The target was a tetratricopeptide repeat protein from Serratia.

Target sequence: MNLAGHCQAEHGSSPVAECIRQFETAARQGNAQAQLMLARWYQTQPAGEKTALSWLQKAAAQGEPAALALMARRHETGNGVEPSPAIARREYRQSAALGNPQAQRWLAEHSEGTEKLMWYQKAAQVGDVAAQRWLS

Starting minibinder sequence: SDAERRRIGERDLRGLKRYLSDNLADYREAVREERRAGRATPMSRRLIAAYAEGIRQARIMIPDTEEFLDRL

Computed backbone of the complex, before any changes:
């Protein structure tokens, strides 16, 4: 669930902006999930890309697995950061170690033999559909 | 054929050795970061545990794969 959907569900008659401000308070206090949700929110906002990256970096620094995978993708593609395959792989490995299924699948796709099987099994166990199909 | 089985086993061995090397490097880096921060964190504990498990798994699988290749 993205932040906008969450705020609309919580505040049927209240402004979404007030709900988002409450998430900003939680994020400033160090809540990594709030930081990730704000990163995803600001990525959709006009002129919000720099703010989105800032929150994403904070969530990743706290070990939020999805934030690490998103930072890895940015380093892989050069989106808002200098491209670096080495940094991307390190961040994907951290994200996968912390249980993120998309990072686990990425490692499977960039591995061979027994290691590929191991990573696909891990991703499938936590619900990654592509990994489940590869194993069937 | 024995030639196909050898090719597969050698590919598996290369991948496992890379996996071991990656886990060792990541384990060492996570420990260094923990020392620099001056304390263990939930993130650092989880990463170190995960890399240690990967090292343990690779150390089991590499000799098994080498033994398979030696029997061809």
């Amino acid at each position: 669930m993205n932040l906008a959907g969450h705020c609309q569900a919580e505040h049927g008659s209240s402004p979404v902006a007030e709900c988002i401000r409450q998430f900003e308070t939680a994020a400033r206090q160090g809540n990594a999930q709030a930081q990730l949700m704000l990163a995803r929110w600001y990525q959709t906002q006009p002129a919000g890309e720099k703010t989105a990256l800032s929150w994403l970096q904070k969530a990743a620094a706290q070990g939020e697995p999805a934030a690490l995978a998103l930072m890895a993708r940015r380093h892989e593609t050069g989106n808002g950061v200098e491209p670096s395959p080495a940094i991307a792989r390190r961040e994907y490995r951290q994200s996968a170690a912390l249980g993120n299924p998309q990072a686990q699948r990425w490692l499977a796709e960039h591995s061979e033999g027994t290691e590929k099987l191991m990573w696909y099994q891990k991703a499938a166990q936590v619900g990654d559909v592509a990994a489940q199909r590869w194993l069937s | 054929s024995d030639a196909e089985r050898r090719r597969i086993g050698e590919r598996d061995l290369r991948g496992l050795k890379r996996y071991l090397s990656d886990n060792l490097a990541d384990y060492r880096e996570a420990v260094r970061e923990e020392r620099r921060a001056g304390r263990a964190t939930p993130m650092s504990r989880r990463l170190i545990a995960a890399y240690a498990e990967g090292i343990r798994q690779a150390r089991i699988m590499i000799p098994d794969t080498e033994e398979f290749l030696d029997r061809l």

All structures and binding effects described here were predicted by a model, not measured in a laboratory.

## Mutant 1: L16M+L47E+A50H

L16M+L47E+A50H came out far behind the starting design, the first reference, in the prediction. On binder helix 2, Leu47 had rested against the target's Gln94 and Leu98, whereas glutamate kept only Gln94. His50 retained alanine's contact with target Ala97 and reached on to Trp119 and Lys122. On helix 1, Met16 still touched target Thr114, but Asp12 lost its hydrogen bonds to that threonine, and Tyr19 lost target Trp119. A charge beside a leucine, or the bulkier histidine, may have unsettled the fit.

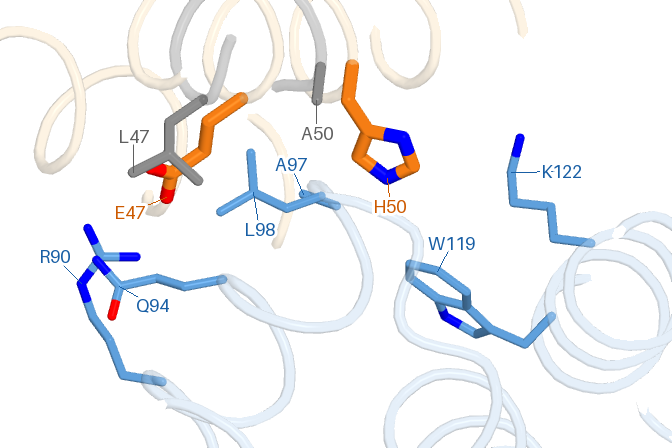
L47E and A50H near target Gln94, Ala97, Leu98 and Trp119, with old side chains gray, new ones orange and target residues blue. In every panel, a dashed line is a polar contact in that particular model; a bond that most other predictions lack is treated as absent in the text.

## Mutant 2: Y19K+N23S

The predicted effect of Y19K+N23S was strongly negative. On helix 1, Tyr19 had nestled against target Glu115, Met118 and Trp119, while Asn23 only grazed target Arg93. The mutant could not be placed reliably, so its contacts were unknown. Lysine lacks the broad ring that suits methionine and tryptophan neighbours, a plausible cause.

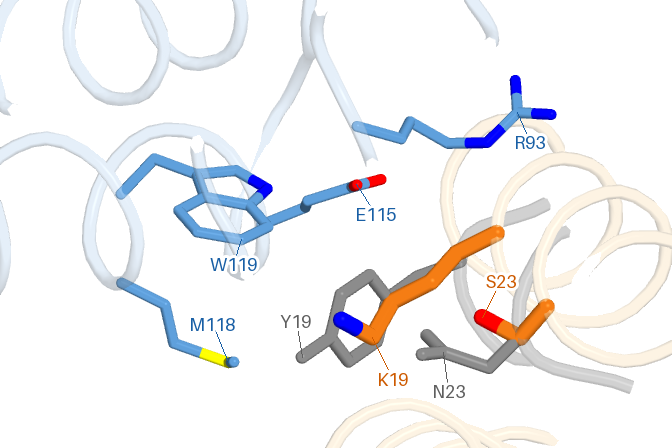
Y19K and N23S with target Arg93, Glu115, Met118 and Trp119.

## Mutant 3: D12Q+D22Q

Replacing two helix 1 aspartates in D12Q+D22Q put the design far behind in the prediction. Binder Asp12 had sat against target Gly113 and Thr114, hydrogen bonding to the threonine's backbone and side chain, but the longer glutamine merely brushed it. Binder Gln22 leaned on target Arg93 instead of forming aspartate's salt bridge with Arg89. The binder's Tyr19 and Asp26 also lost packing against target Trp119 and Arg93, respectively. Either change could have been responsible.

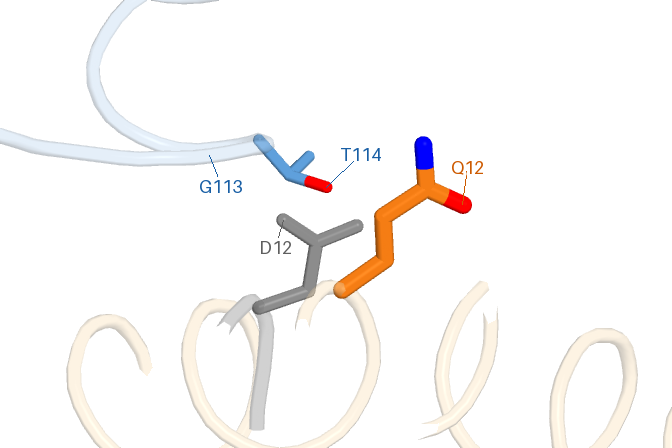
D12Q beside target Gly113 and Thr114.

## Mutant 4: R14E+L16I+R18Q

R14E+L16I+R18Q, all on helix 1, had a large negative predicted effect. Neither arginine had held a steady contact, while Leu16 had touched target Thr114. No dependable arrangement emerged for the mutant, and the old contacts explained little. The loss of positive charge and isoleucine's branching near the backbone were both possible causes.

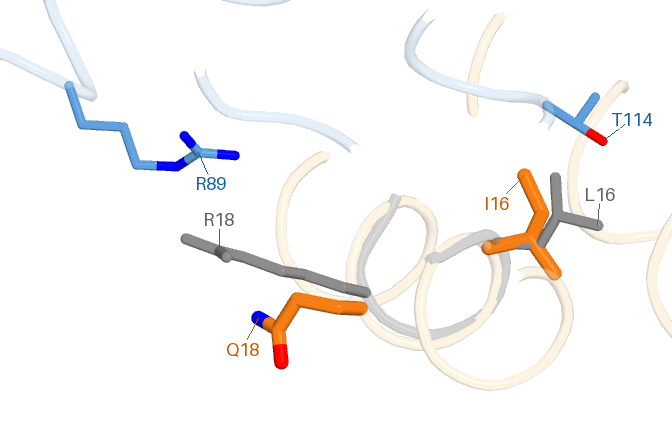
L16I and R18Q laid onto the reference pose, with target Arg89 and Thr114.

## Mutant 5: N23S+E33R+A50V

In the prediction, N23S+E33R+A50V finished far behind the reference. Binder Ala50 had lain against target Ala97, whereas Asn23 had scarcely reached the target and Glu33 had no lasting contact. The model could not settle on a complex. Valine may have been too bulky where two alanines met, in keeping with the earlier histidine, though neither was tested alone.

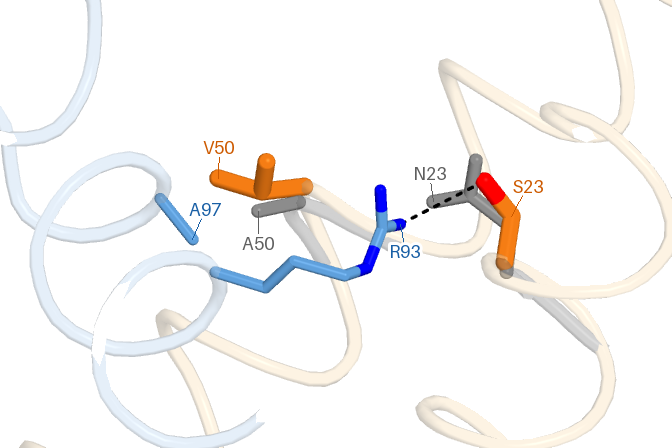
A50V and N23S with target Arg93 and Ala97.

## Mutant 6: R11Y+R46Y

For R11Y+R46Y, the predicted effect was sharply negative. Arg11 on helix 1 had lain along target Glu112, and Arg46 on helix 2 had touched target Leu98 and hydrogen bonded to its backbone. Where the mutant would sit was uncertain. A rigid, neutral tyrosine probably could not reproduce arginine's flexible reach at one or both sites.

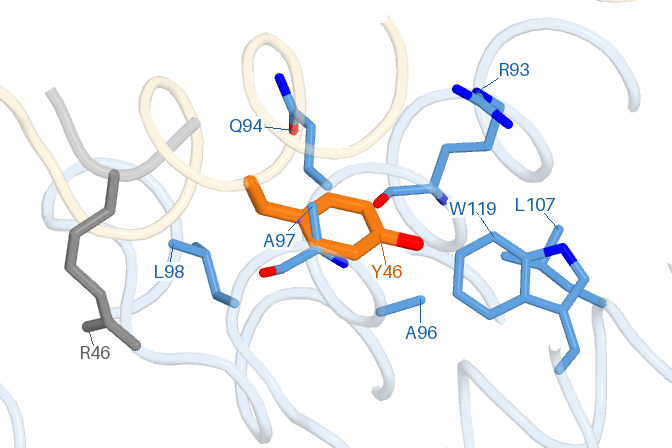
R46Y overlaid on the reference pose, near target Ala97, Leu98, Leu107 and Trp119.

## Mutant 7: R14Y+Y19W

R14Y+Y19W came out a long way behind in the prediction, with no trustworthy placement on the target. Binder Arg14 had lacked a steady partner, so suspicion fell on position 19. Tryptophan is aromatic too, but its larger ring system may not have fitted tyrosine's spot against target Glu115, Met118 and Trp119.

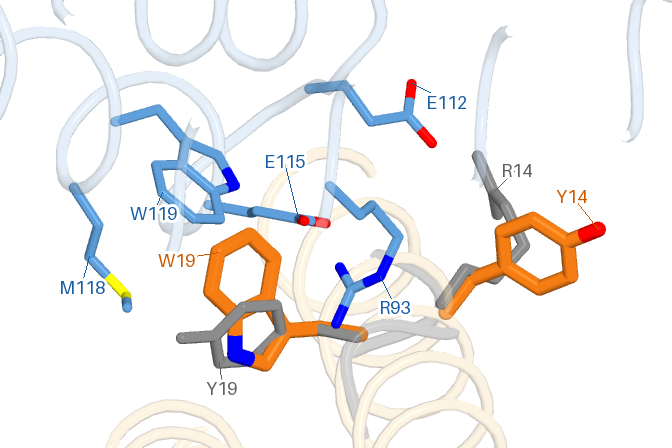
Y19W and R14Y laid onto the reference pose, with target Glu112, Glu115, Met118 and Trp119.

## Mutant 8: R45S+Y51F

The predicted effect of R45S+Y51F, both on helix 2, was strongly positive, and this mutant became the reference. Binder position 45 made no steady contact as arginine or serine. Tyr51 had touched target Ala97, and phenylalanine kept that contact while adding target Arg93. Removing the hydroxyl may have let the ring settle without burying a polar group, although a contribution from R45S could not be excluded.

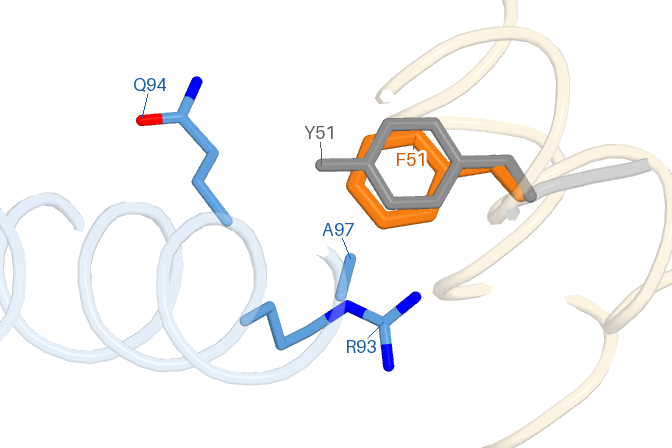
Y51F with target Arg93, Gln94 and Ala97.

## Mutant 9: D26Q+L47Q

D26Q+L47Q fell far behind the new reference in the prediction. On helix 1, Asp26 had formed a salt bridge with target Arg93, and on helix 2, Leu47 had covered target Gln94 and Leu98. The mutant's contacts could not be read with confidence. Glutamine offers neither a negative charge nor a greasy tip, so both sites may have suffered.

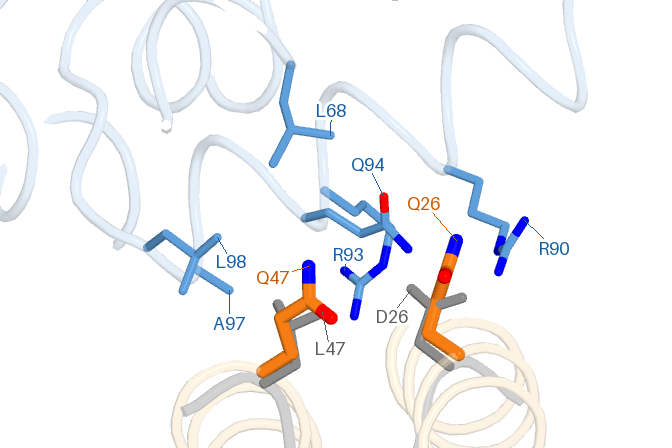
L47Q and D26Q superimposed on the reference pose, near target Arg90, Arg93, Gln94 and Leu98.

## Mutant 10: Y19E+A40S

With Y19E+A40S, the predicted effect was heavily negative, and no clear binding mode appeared. Ala40 lay in a binder loop without a regular target contact. The likelier culprit was Y19E, which removed the ring from target Met118 and Trp119 and would have put an acid near target Glu115.

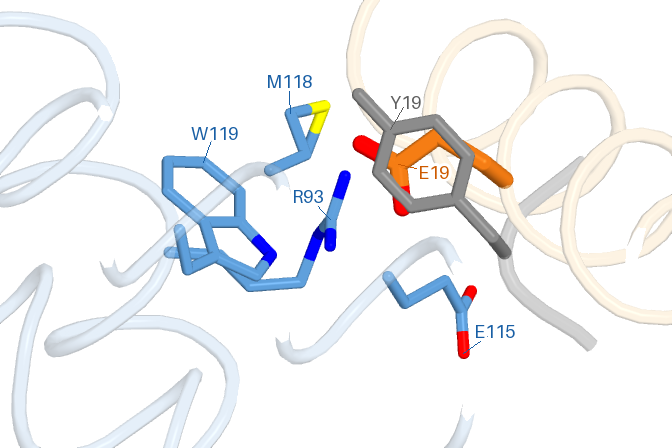
Y19E with target Arg93, Glu115, Met118 and Trp119.

## Mutant 11: D26E+L47M

D26E+L47M came out about level in the prediction and was not carried forward. Binder Met47 preserved leucine's contacts with target Gln94 and Leu98. Binder Glu26 left target Arg93 for a salt bridge with Arg90 and a hydrogen bond to Gln94, while binder Asp22 switched from target Arg89 to Arg93. Among other shifts, binder Asn23 lost a hydrogen bond to target Arg93. The target's cluster of arginines seemed able to accommodate acids in more than one arrangement.

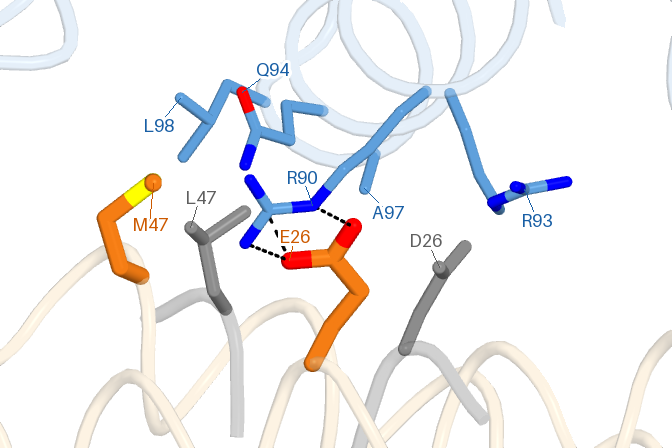
D26E and L47M with target Arg90, Arg93, Gln94 and Leu98.

## Mutant 12: Y19F+Q57N

The prediction placed Y19F+Q57N far behind the reference, without a convincing complex. Gln57 on helix 2 had made no consistent contact, while Tyr19 had lain against target Glu115, Met118 and Trp119. Phenylalanine lacks only the hydroxyl, which hinted that this group mattered, but the contacts showed no hydrogen bond to explain why.

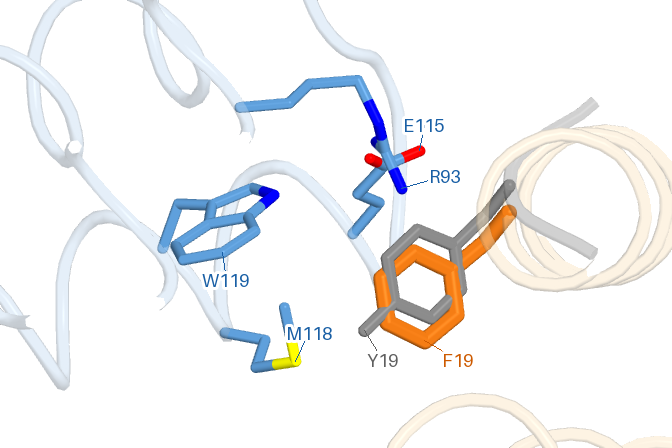
Y19F beside target Glu115, Met118 and Trp119.

## Mutant 13: D12N+E29D+M43K

D12N+E29D+M43K came out ahead in the prediction and became the reference. On helix 2, Met43 had touched only target Gly63, whereas lysine also reached Gln62 and hydrogen bonded to the backbone of Ala60. A positive amine suits the exposed carbonyls at such a helix end. Binder Asn12 kept aspartate's hydrogen bonds to target Thr114 and added packing against it and Gly113, while position 29 still had no steady partner. Elsewhere, binder Arg14 gained a salt bridge with target Glu112, though binder Asp22 came near the similarly charged target Glu115. No single change could be credited.

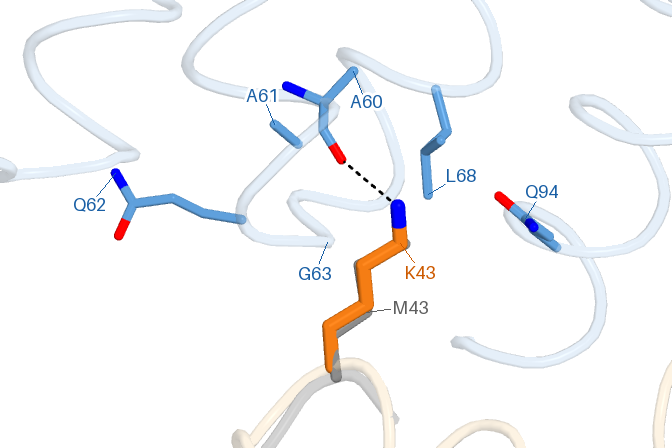
M43K with target Ala60, Gln62 and Gly63.

## Mutant 14: D26I+K43I

D26I+K43I had a strongly negative predicted effect. Binder Ile26 touched target Arg90, Arg93 and Gln94 but could not keep the salt bridge. Binder Ile43 stayed against target Gln62 and Gly63 but lost the hydrogen bond to Ala60. The binder's Asp22 moved from target Arg89 to Arg93, its Asp29 paired with target Arg90, and its Tyr19 slipped off target Trp119. The new contacts apparently did not make up for those lost.

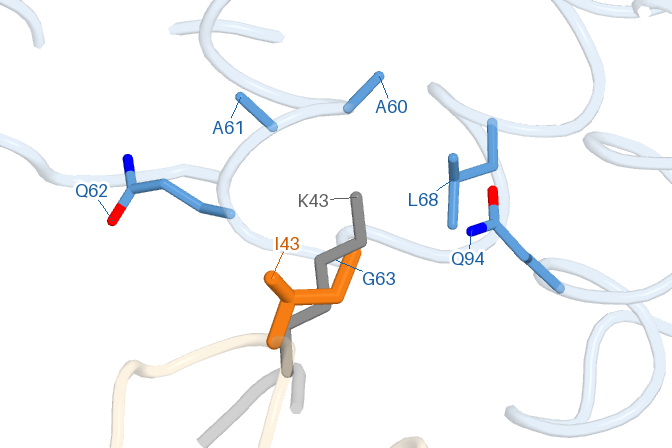
K43I near target Ala60, Gln62 and Gly63.

## Mutant 15: D26V+K43L+M61F

In the prediction, D26V+K43L+M61F ended far behind, its position on the target unresolved. Valine and leucine removed the groups that had bonded to target Arg93 and Ala60, which may have repeated the previous mutant's problem. Phenylalanine also put a stiff ring on helix 2 where flexible Met61 had met target Met118.

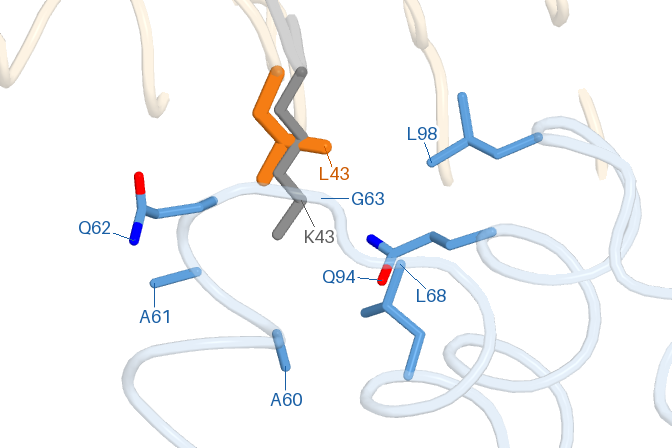
K43L with target Ala60, Gln62, Gly63 and Leu68.

## Mutant 16: G15R+L47I

The predicted effect of G15R+L47I was large and negative, and no reliable complex emerged. Gly15 on helix 1 had skimmed target Glu112 and Glu115, so arginine may have lacked room despite its complementary charge. Isoleucine, branching nearer the backbone, may also have fitted target Gln94 and Leu98 less well than leucine or methionine had.

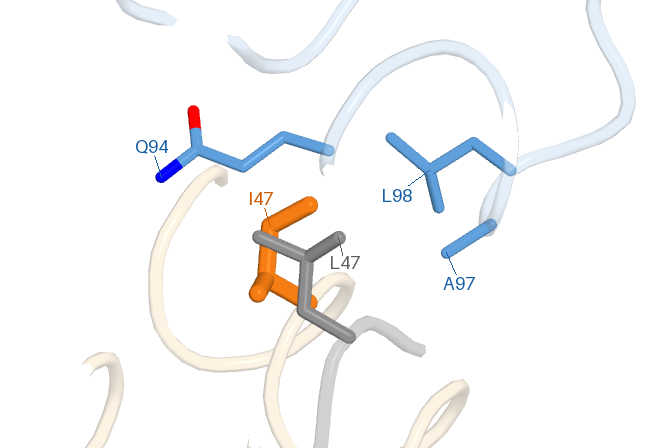
L47I with target Gln94, Ala97 and Leu98.

## The final design and what the target wants

Mutant 13 was the best design overall. Carrying D12N+E29D+M43K+R45S+Y51F, it came out far ahead of the start in the prediction, with a confidently modelled interface.

Final sequence: SDAERRRIGERNLRGLKRYLSDNLADYRDAVREERRAGRATPKSSRLIAAFAEGIRQARIMIPDTEEFLDRL

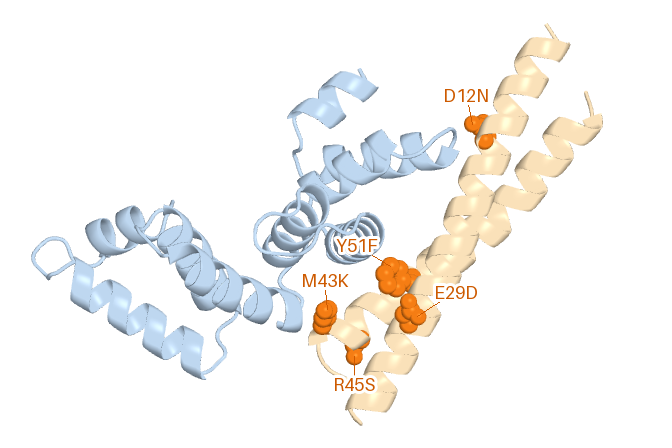
The final complex, with the target pale blue, the binder pale orange and side chains that differ from the start as orange spheres.

Every mutant combined changes, so preferences at single positions remain inferences. On binder helix 1, the predictions favored tyrosine at 19 against target Glu115, Met118 and Trp119, and a short hydrogen bonding side chain at 12, asparagine or aspartate, for target Thr114. They also favored acids at 22 and 26 facing the target's arginines, arginines at 11 and 14 beside target Glu112, and leucine at 16.

On helix 2, they favored lysine at 43 and arginine at 46 to reach the target backbone at Ala60 and Leu98. Nonpolar residues supplied the rest: leucine or methionine at 47, a small alanine at 50 and phenylalanine at 51 around target Gln94, Ala97 and Leu98, with methionine at 61 against target Met118.

The changes to avoid, by these predictions, were replacing binder Tyr19 even with another aromatic, removing the acids at 22 or 26, adding bulk at 15 or 50, and putting a polar residue or isoleucine at 47.